# A minibinder against formate dehydrogenase subunit beta

The target is formate dehydrogenase subunit beta from Methanomicrobia.

Target sequence: MDDLEDEGYGRRSNCRRCKVKITRQADLACGNWGVIGDKAGKATFVEVCSDKGAKLLDGAVKAKKLTTEPADPKGIEIRAKTENAMLKLGDKWRKRDFEALRSNLWESIAKETARCMKCGACIAHCPVCFTRADKYEQSEPDIMVRAGFIPADPMFHLRRFAHISDSCVNCGQCEENCPCEIPLALFSHAIRTEADKFFEPKLGKSAYTN

Starting binder: QRLRFSRNDPDAHIQAIYLNRKYDVDPESLIDEDGDFIMTEEQYRKGWELMRLIFARLGVELEEQ

The predicted pose of the binder on its target:
Amino acid sequence: MDDLEDEGYGRRSNCRRCKVKITRQADLACGNWGVIGDKAGKATFVEVCSDKGAKLLDGAVKAKKLTTEPADPKGIEIRAKTENAMLKLGDKWRKRDFEALRSNLWESIAKETARCMKCGACIAHCPVCFTRADKYEQSEPDIMVRAGFIPADPMFHLRRFAHISDSCVNCGQCEENCPCEIPLALFSHAIRTEADKFFEPKLGKSAYTN
Amino acid sequence: QRLRFSRNDPDAHIQAIYLNRKYDVDPESLIDEDGDFIMTEEQYRKGWELMRLIFARLGVELEEQ
Repeated sequence: MDDLEDEGYGRRSNCRRCKVKITRQADLACGNWGVIGDKAGKATFVEVCSDKGAKLLDGAVKAKKLTTEPADPKGIEIRAKTENAMLKLGDKWRKRDFEALRSNLWESIAKETARCMKCGACIAHCPVCFTRADKYEQSEPDIMVRAGFIPADPMFHLRRFAHISDSCVNCGQCEENCPCEIPLALFSHAIRTEADKFFEPKLGKSAYTN
Repeated sequence: QRLRFSRNDPDAHIQAIYLNRKYDVDPESLIDEDGDFIMTEEQYRKGWELMRLIFARLGVELEEQ
């Protein structure tokens, strides 16, 4: 399995590029990494990331909905090594996937979006675009896209990526639902990566909480 | 003093988002009663500069209007 993960098998291309492997921005981070021995496949490793998370977990234990035990120190070590290895692998995948875009991202976007059939599926399935279309943040292209009138201008796509660049979570829904197989998640991830250099993350914030 | 842009102006949308993300400008302060964008000249300059810098890293040189 480790060799298959090194080759990227079993992951969508957006997932293999992801910079977040343990979601410590949440109140509780739950997952398999660090569960070892006879508990593998039977328990979940829970990392408490906030006071609110601690209260939630304590409440569940008091209500007898689950039991907890301290993490095994070897499990903690394996979890840290696994996270580091997966972050390094993600760096390699971003380098490989972004290499064709290195010289001119705009040219890549213009070439790929020439296939766009103006269906609006990317906006309809984007949680950021959907949320913003219902508020004063709407723009003329967003209105026309929901009505099925995506302009032929490739600057529309670049502006859409820029418009969501602060909140895109690399979910891949835009790309998965594109009938023209435009690598929308690749482009959105590349632009988000450049935009992040100018912004500080806001803890606990999302496009839905404004 | 205050510049006004259509609520359908995609560049003003992007600039308002960036002003909030970089400078913590309250988003409601950038929208008038009609939903159009309003910005001081300093806010416009800052939002435009951020947009210009990000687009330049993507290979696009924006021209101010």

Every structure and binding outcome here comes from computation rather than experiment.

## The two helices

For I14S+I54L+R57L, the model expects binding to fall sharply. In the starting binder, I14 rests on target R159, A162 and H163, I54 on target A195, F198 and F199, and R57 forms a salt bridge with target E194. The design cannot be placed reliably, and with both helices altered, no single mutation takes the blame.

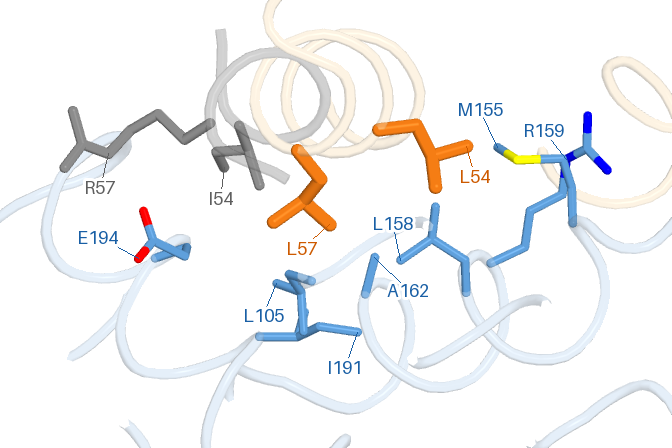
R57L and I54L near target L158, I191 and E194, with old side chains gray, new ones orange and target residues blue. Only one of the repeated predictions is pictured each time, with dashes for its possible hydrogen bonds; the description keeps to bonds found in a majority of the models.

The R57W design is predicted to bind less avidly than the parent sequence, and its pose is uncertain. Tryptophan could in principle lie against target F198 as arginine does, but it cannot form the salt bridge to E194. Lost charge and added bulk are both plausible causes.

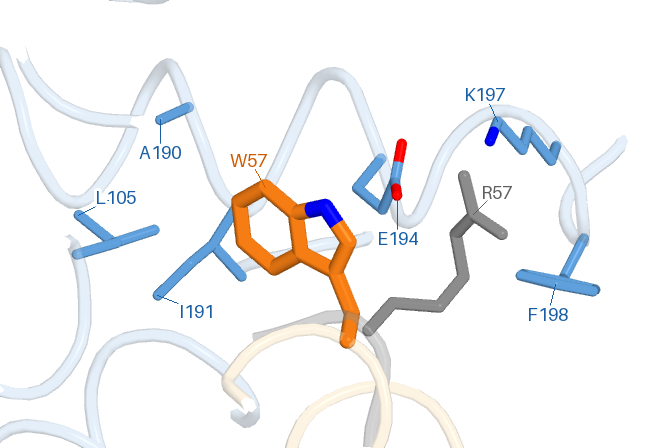
R57W beside target E194, K197 and F198.

Q15M brings a predicted gain in affinity and joins the parent sequence. Neither side chain at this first-helix position steadily touches the target, and binder L58 even loses its contact with target L105. The contacts do not explain the gain.

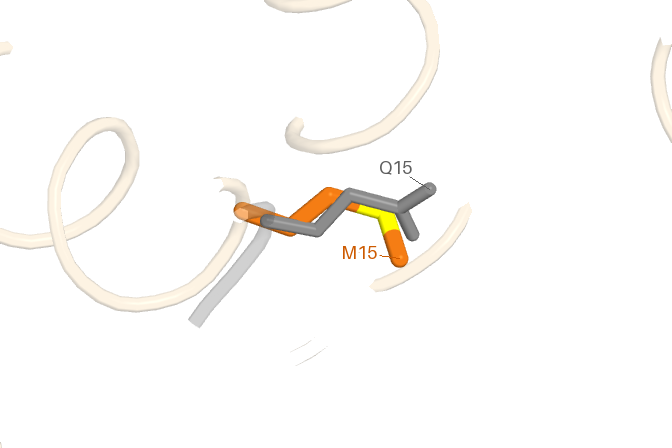
Q15M, with no target residue near enough to draw.

I17K yields a binder expected to grip far less firmly than the parent sequence. I17, on the first helix, lies against target H163 and D166. Lysine might seem a natural partner for that aspartate, but no dependable pose emerges; perhaps a long, charged side chain is hard to accommodate here.

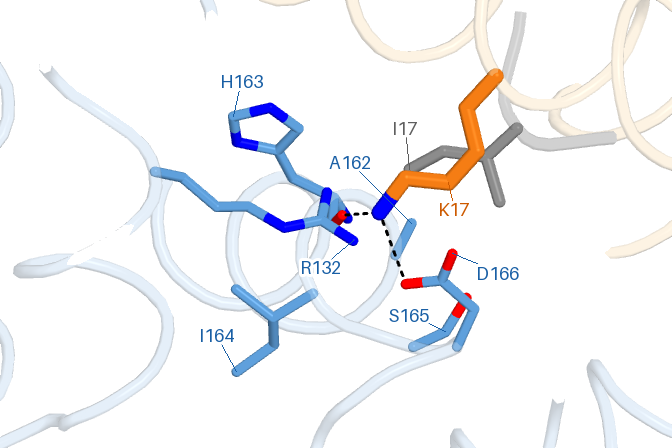
I17K near target R132, H163 and D166.

## The helices and their flanking loops

The complex with R7H+N8D+R57K is predicted to be less tight than with the parent sequence. Binder loop residues R7 and N8 only graze the target around Y136, and their replacements make no lasting contact. K57 stays against target F198 but loses the E194 salt bridge, which may contribute.

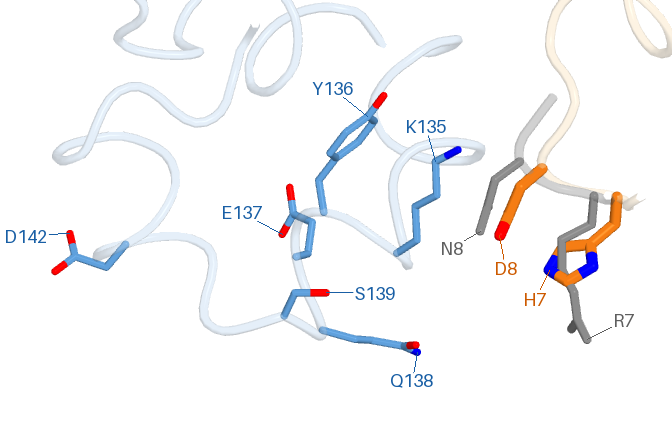
N8D and R7H near target K135, Y136 and Q138.

With R7S+R57L+L62T, modelled binding drops steeply and the pose is unresolved. Binder R7 and L62 are loop residues at the fringe of the interface, whereas R57 pairs with target E194. Removing that charge is the natural suspect, though it is not tested alone here.

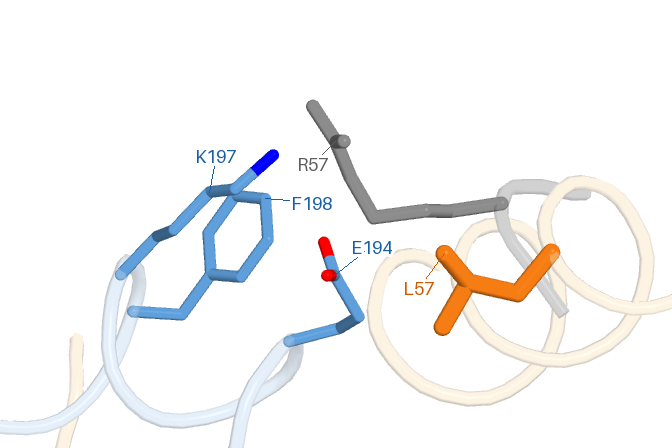
R57L beside target E194, K197 and F198.

D11L+I14M+L62Q is expected to bind far less avidly than the parent sequence. Leucine cannot reproduce binder D11's salt bridge to target R159, and methionine reshapes position 14, which leans on that same arginine. Disturbing both may be costly, but there is no trustworthy structure to confirm it.

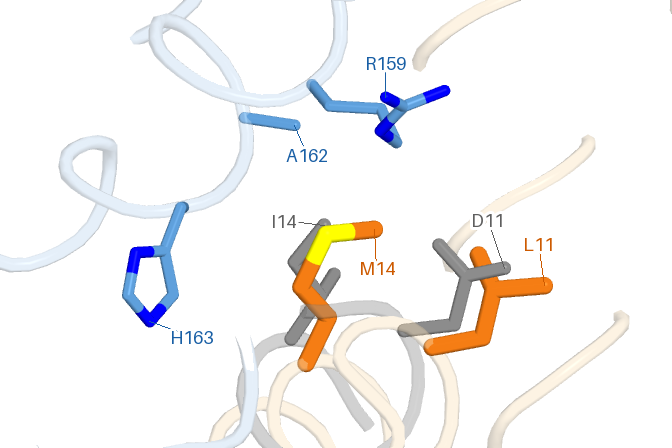
I14M and D11L near target R159, A162 and H163.

R7L+F37Y+L53Y gives a large computed loss in affinity, again without a settled pose. Binder R7 and strand residue F37 merely brush target Y136, while L53, on the second helix, sits against target F198. Tyrosine might crowd that spot, though the three effects cannot be separated.

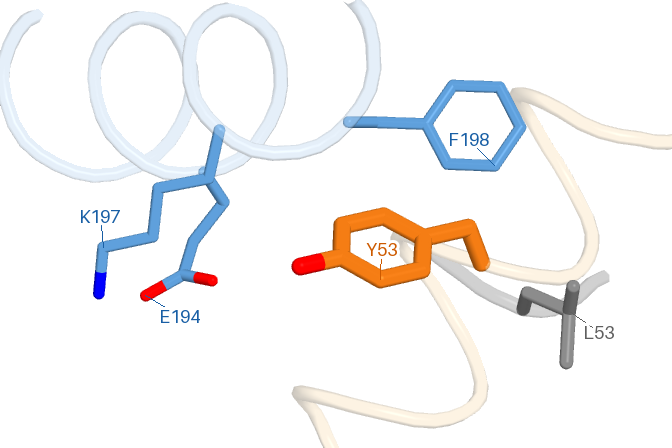
L53Y beside target E194, K197 and F198.

P10L+E28A+L58I yields a binder predicted to grip more firmly, and all three mutations enter the parent sequence. On the first helix, P10 hardly reaches the target, whereas L10 settles against its F156, R159 and H163. On the second, I58 keeps the backbone hydrogen bond to target W106 and the contact with I191, trading E194 for L105, W106 and L158. Loop position 28 stays clear of the target. Better nonpolar packing at either helical site could account for the gain.

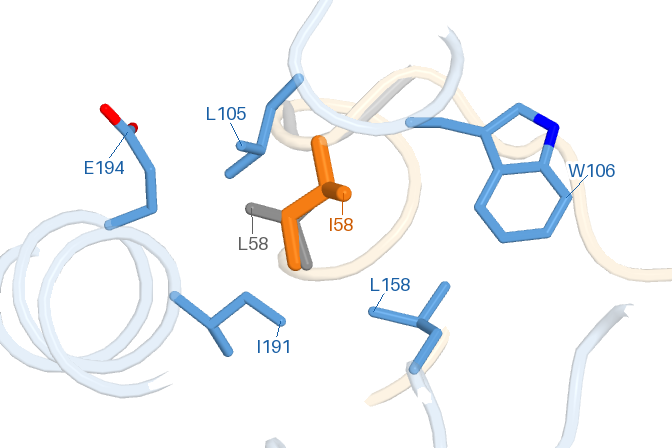
L58I among target L105, W106, L158 and I191.

## Around target E194, F198 and F199

The R21I+R57K+V60L complex is modelled as less tight than that of the parent sequence, and the pose shifts. Binder I21 still touches target F199 but gives up arginine's salt bridge to D196, while K57 only skims target E194. In the loop, L60 keeps target W106 and M155 but loses L158. The two lost salt bridges are a plausible cause.

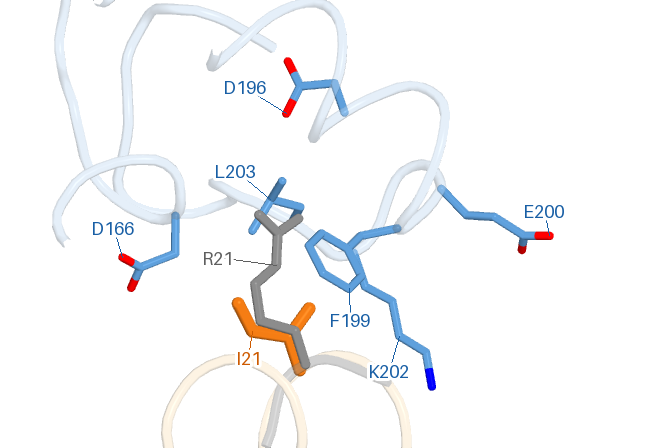
R21I near target D196, F199 and L203.

For I54F, the model expects binding to rise, and the mutation is carried forward. Isoleucine touches target A195, F198 and F199; phenylalanine keeps the first two, leaves F199 and reaches I191 and E194. The larger ring appears to cover this target helix better. Other contacts adjust too: binder N8 and Y18 gain hydrogen bonds to the target backbone at D134 and A162, while binder K22 loses its bond to target F198.

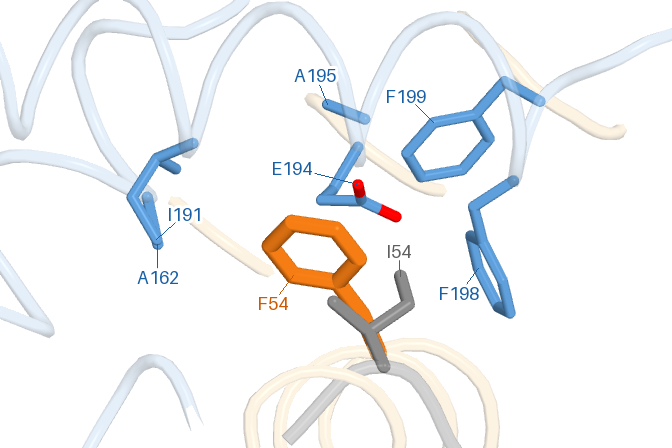
I54F against target I191, E194, A195 and F198.

R57K alone is predicted to bind about as well as the parent sequence, which keeps its arginine. Lysine leaves target F198 but this time retains the E194 salt bridge. That suggests the charge pairing matters more than which basic residue supplies it.

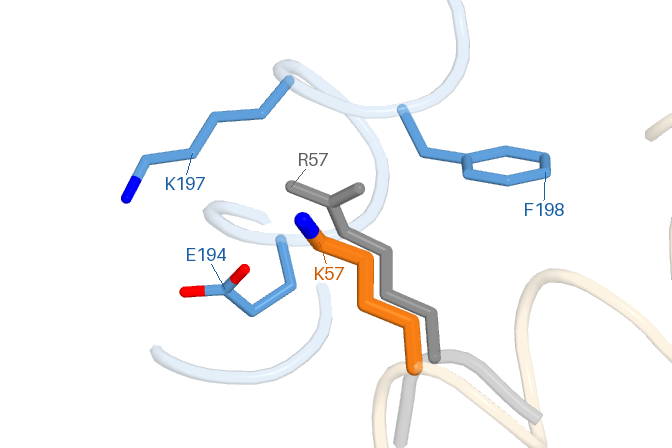
R57K beside target E194, K197 and F198.

D24E+L50I+F54Y shows a large predicted loss in affinity and docks differently. Binder position 24 loses its salt bridge to target K202, position 50 leaves target F198, and Y54 ends up on target W106 and E107. The added hydroxyl may suit phenylalanine's largely nonpolar site poorly, but the other mutations could contribute.

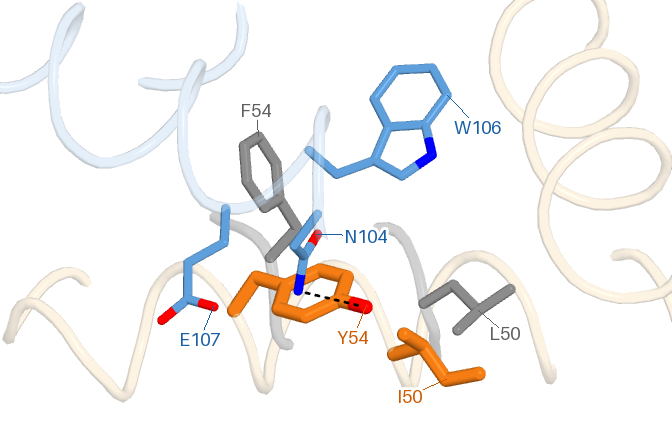
F54Y and L50I with target W106 and E107, the old binder laid onto the new pose.

R21Y+L53W+R57S is expected to grip less firmly than the parent sequence. The binder's salt bridges to target D196 and E194 disappear, and it adopts another pose: Y21 hydrogen-bonds to the target backbone at R102, W53 moves from target F198 to W106 and E107, and S57 meets target A110. The arginines may help set the original orientation.

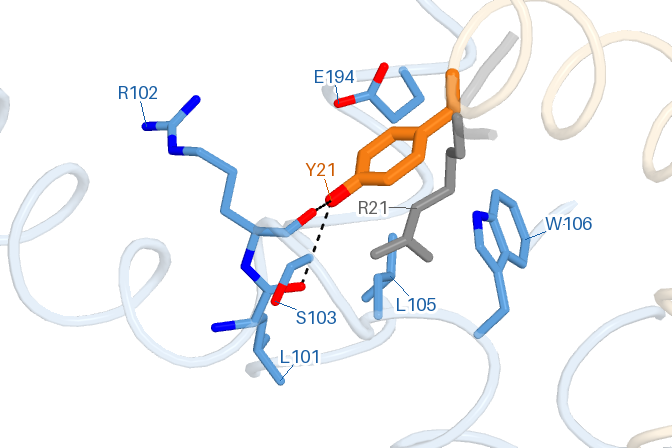
R21Y with target R102, L105, W106 and E194, the old binder laid onto the new pose.

## The interface edges and the target W106 patch

The I17A+D24R+L62I complex is predicted to be about as tight as that of the parent sequence, which is retained. Binder A17 no longer reaches target D166, the salt bridge from position 24 to target K202 is gone, and position 62 remains marginal. Those contacts look dispensable, so the earlier I17K result probably reflects what lysine introduces more than the absence of isoleucine.

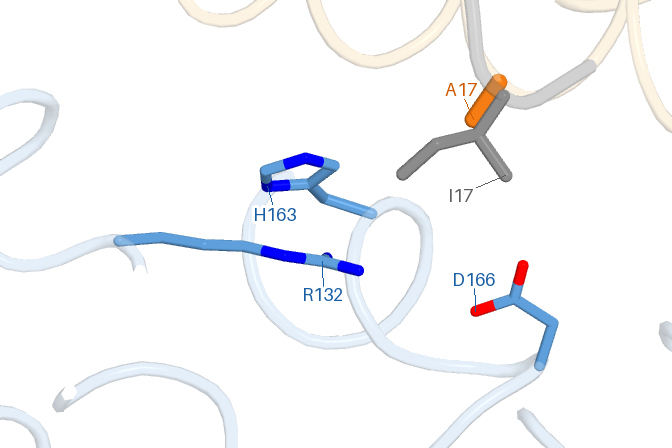
I17A near target R132, H163 and D166.

For D24G+K46A+V60P, the model expects binding to fall, with a different pose. Binder V60 nestles among target W106, M155 and L158, whereas P60 makes no stable contact. Position 46 is off the interface before and after, and the lost bridge to target K202 has just appeared expendable. Proline, which restricts the loop backbone, is therefore the likeliest cause.

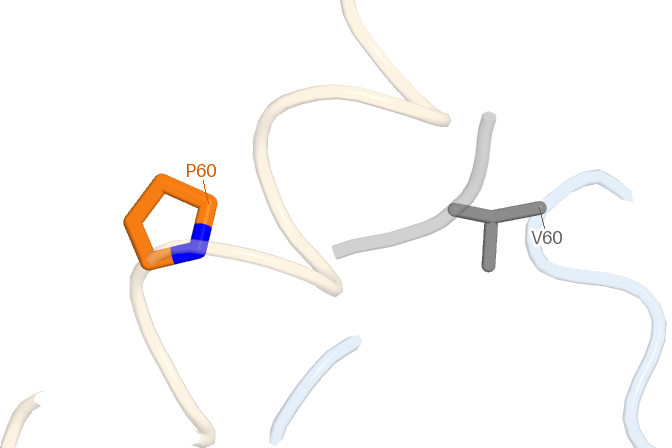
V60P, the old binder laid onto the new pose, with no target residue near enough to draw.

N8D+D11N+I58Y is predicted to bind far less avidly than the parent sequence and cannot be positioned with confidence. Binder N8 hydrogen-bonds to target D134, which aspartate might repel. N11 lacks the charge to pair with target R159, and Y58 may be too large for isoleucine's site between target W106 and I191. Any of these could matter.

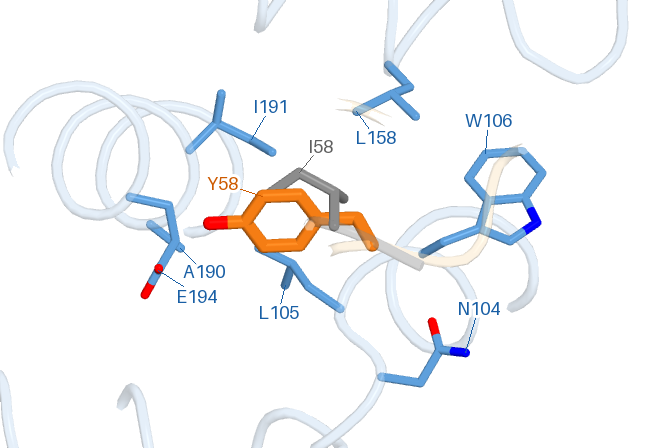
I58Y among target L105, W106 and I191, the variant laid onto the earlier design's pose.

## The whole interface

The best design is P10L+Q15M+E28A+I54F+L58I, predicted to bind far better than the start, with a confidently modelled interface.

Final binder: QRLRFSRNDLDAHIMAIYLNRKYDVDPASLIDEDGDFIMTEEQYRKGWELMRLFFARIGVELEEQ

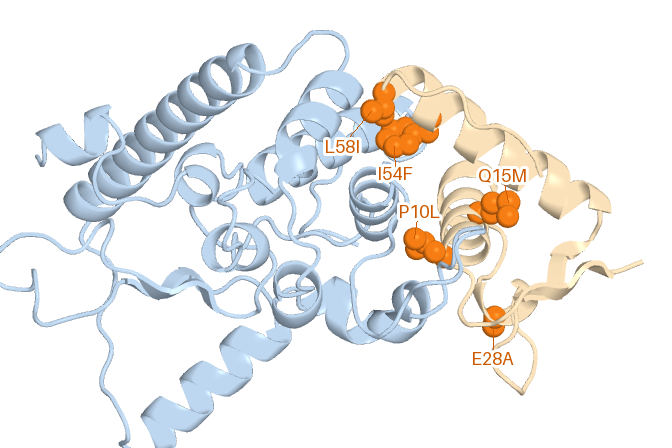
The final complex, with the target pale blue, the binder pale orange and side chains that differ from the start as orange spheres.

The predictions favor a nonpolar face on the binder's second helix and following loop. It has phenylalanine at 54 against target I191, A195 and F198, leucines at 50 and 53 on target F198, and F55 against target L158. Compact, branched I58 and V60 cover the patch around target W106. On the first helix, aliphatic L10 and I14 lie against target R159 and H163, and Y18 meets target A162 and F199. Methionine is favored at 15, although it makes no steady contact.

Around this core, the predictions favor complementary charges: an acid at binder 11 for target R159, arginine at 21 for target D196, and arginine or lysine at 57 for target E194. Binder position 24 seems more forgiving.

They argue against lysine at 17 and tryptophan at 57, each tested alone. More tentatively, because the mutations come in groups, they disfavor neutralizing 11, 21 or 57, replacing I14, tyrosine at 53, 54 or 58, and proline at 60.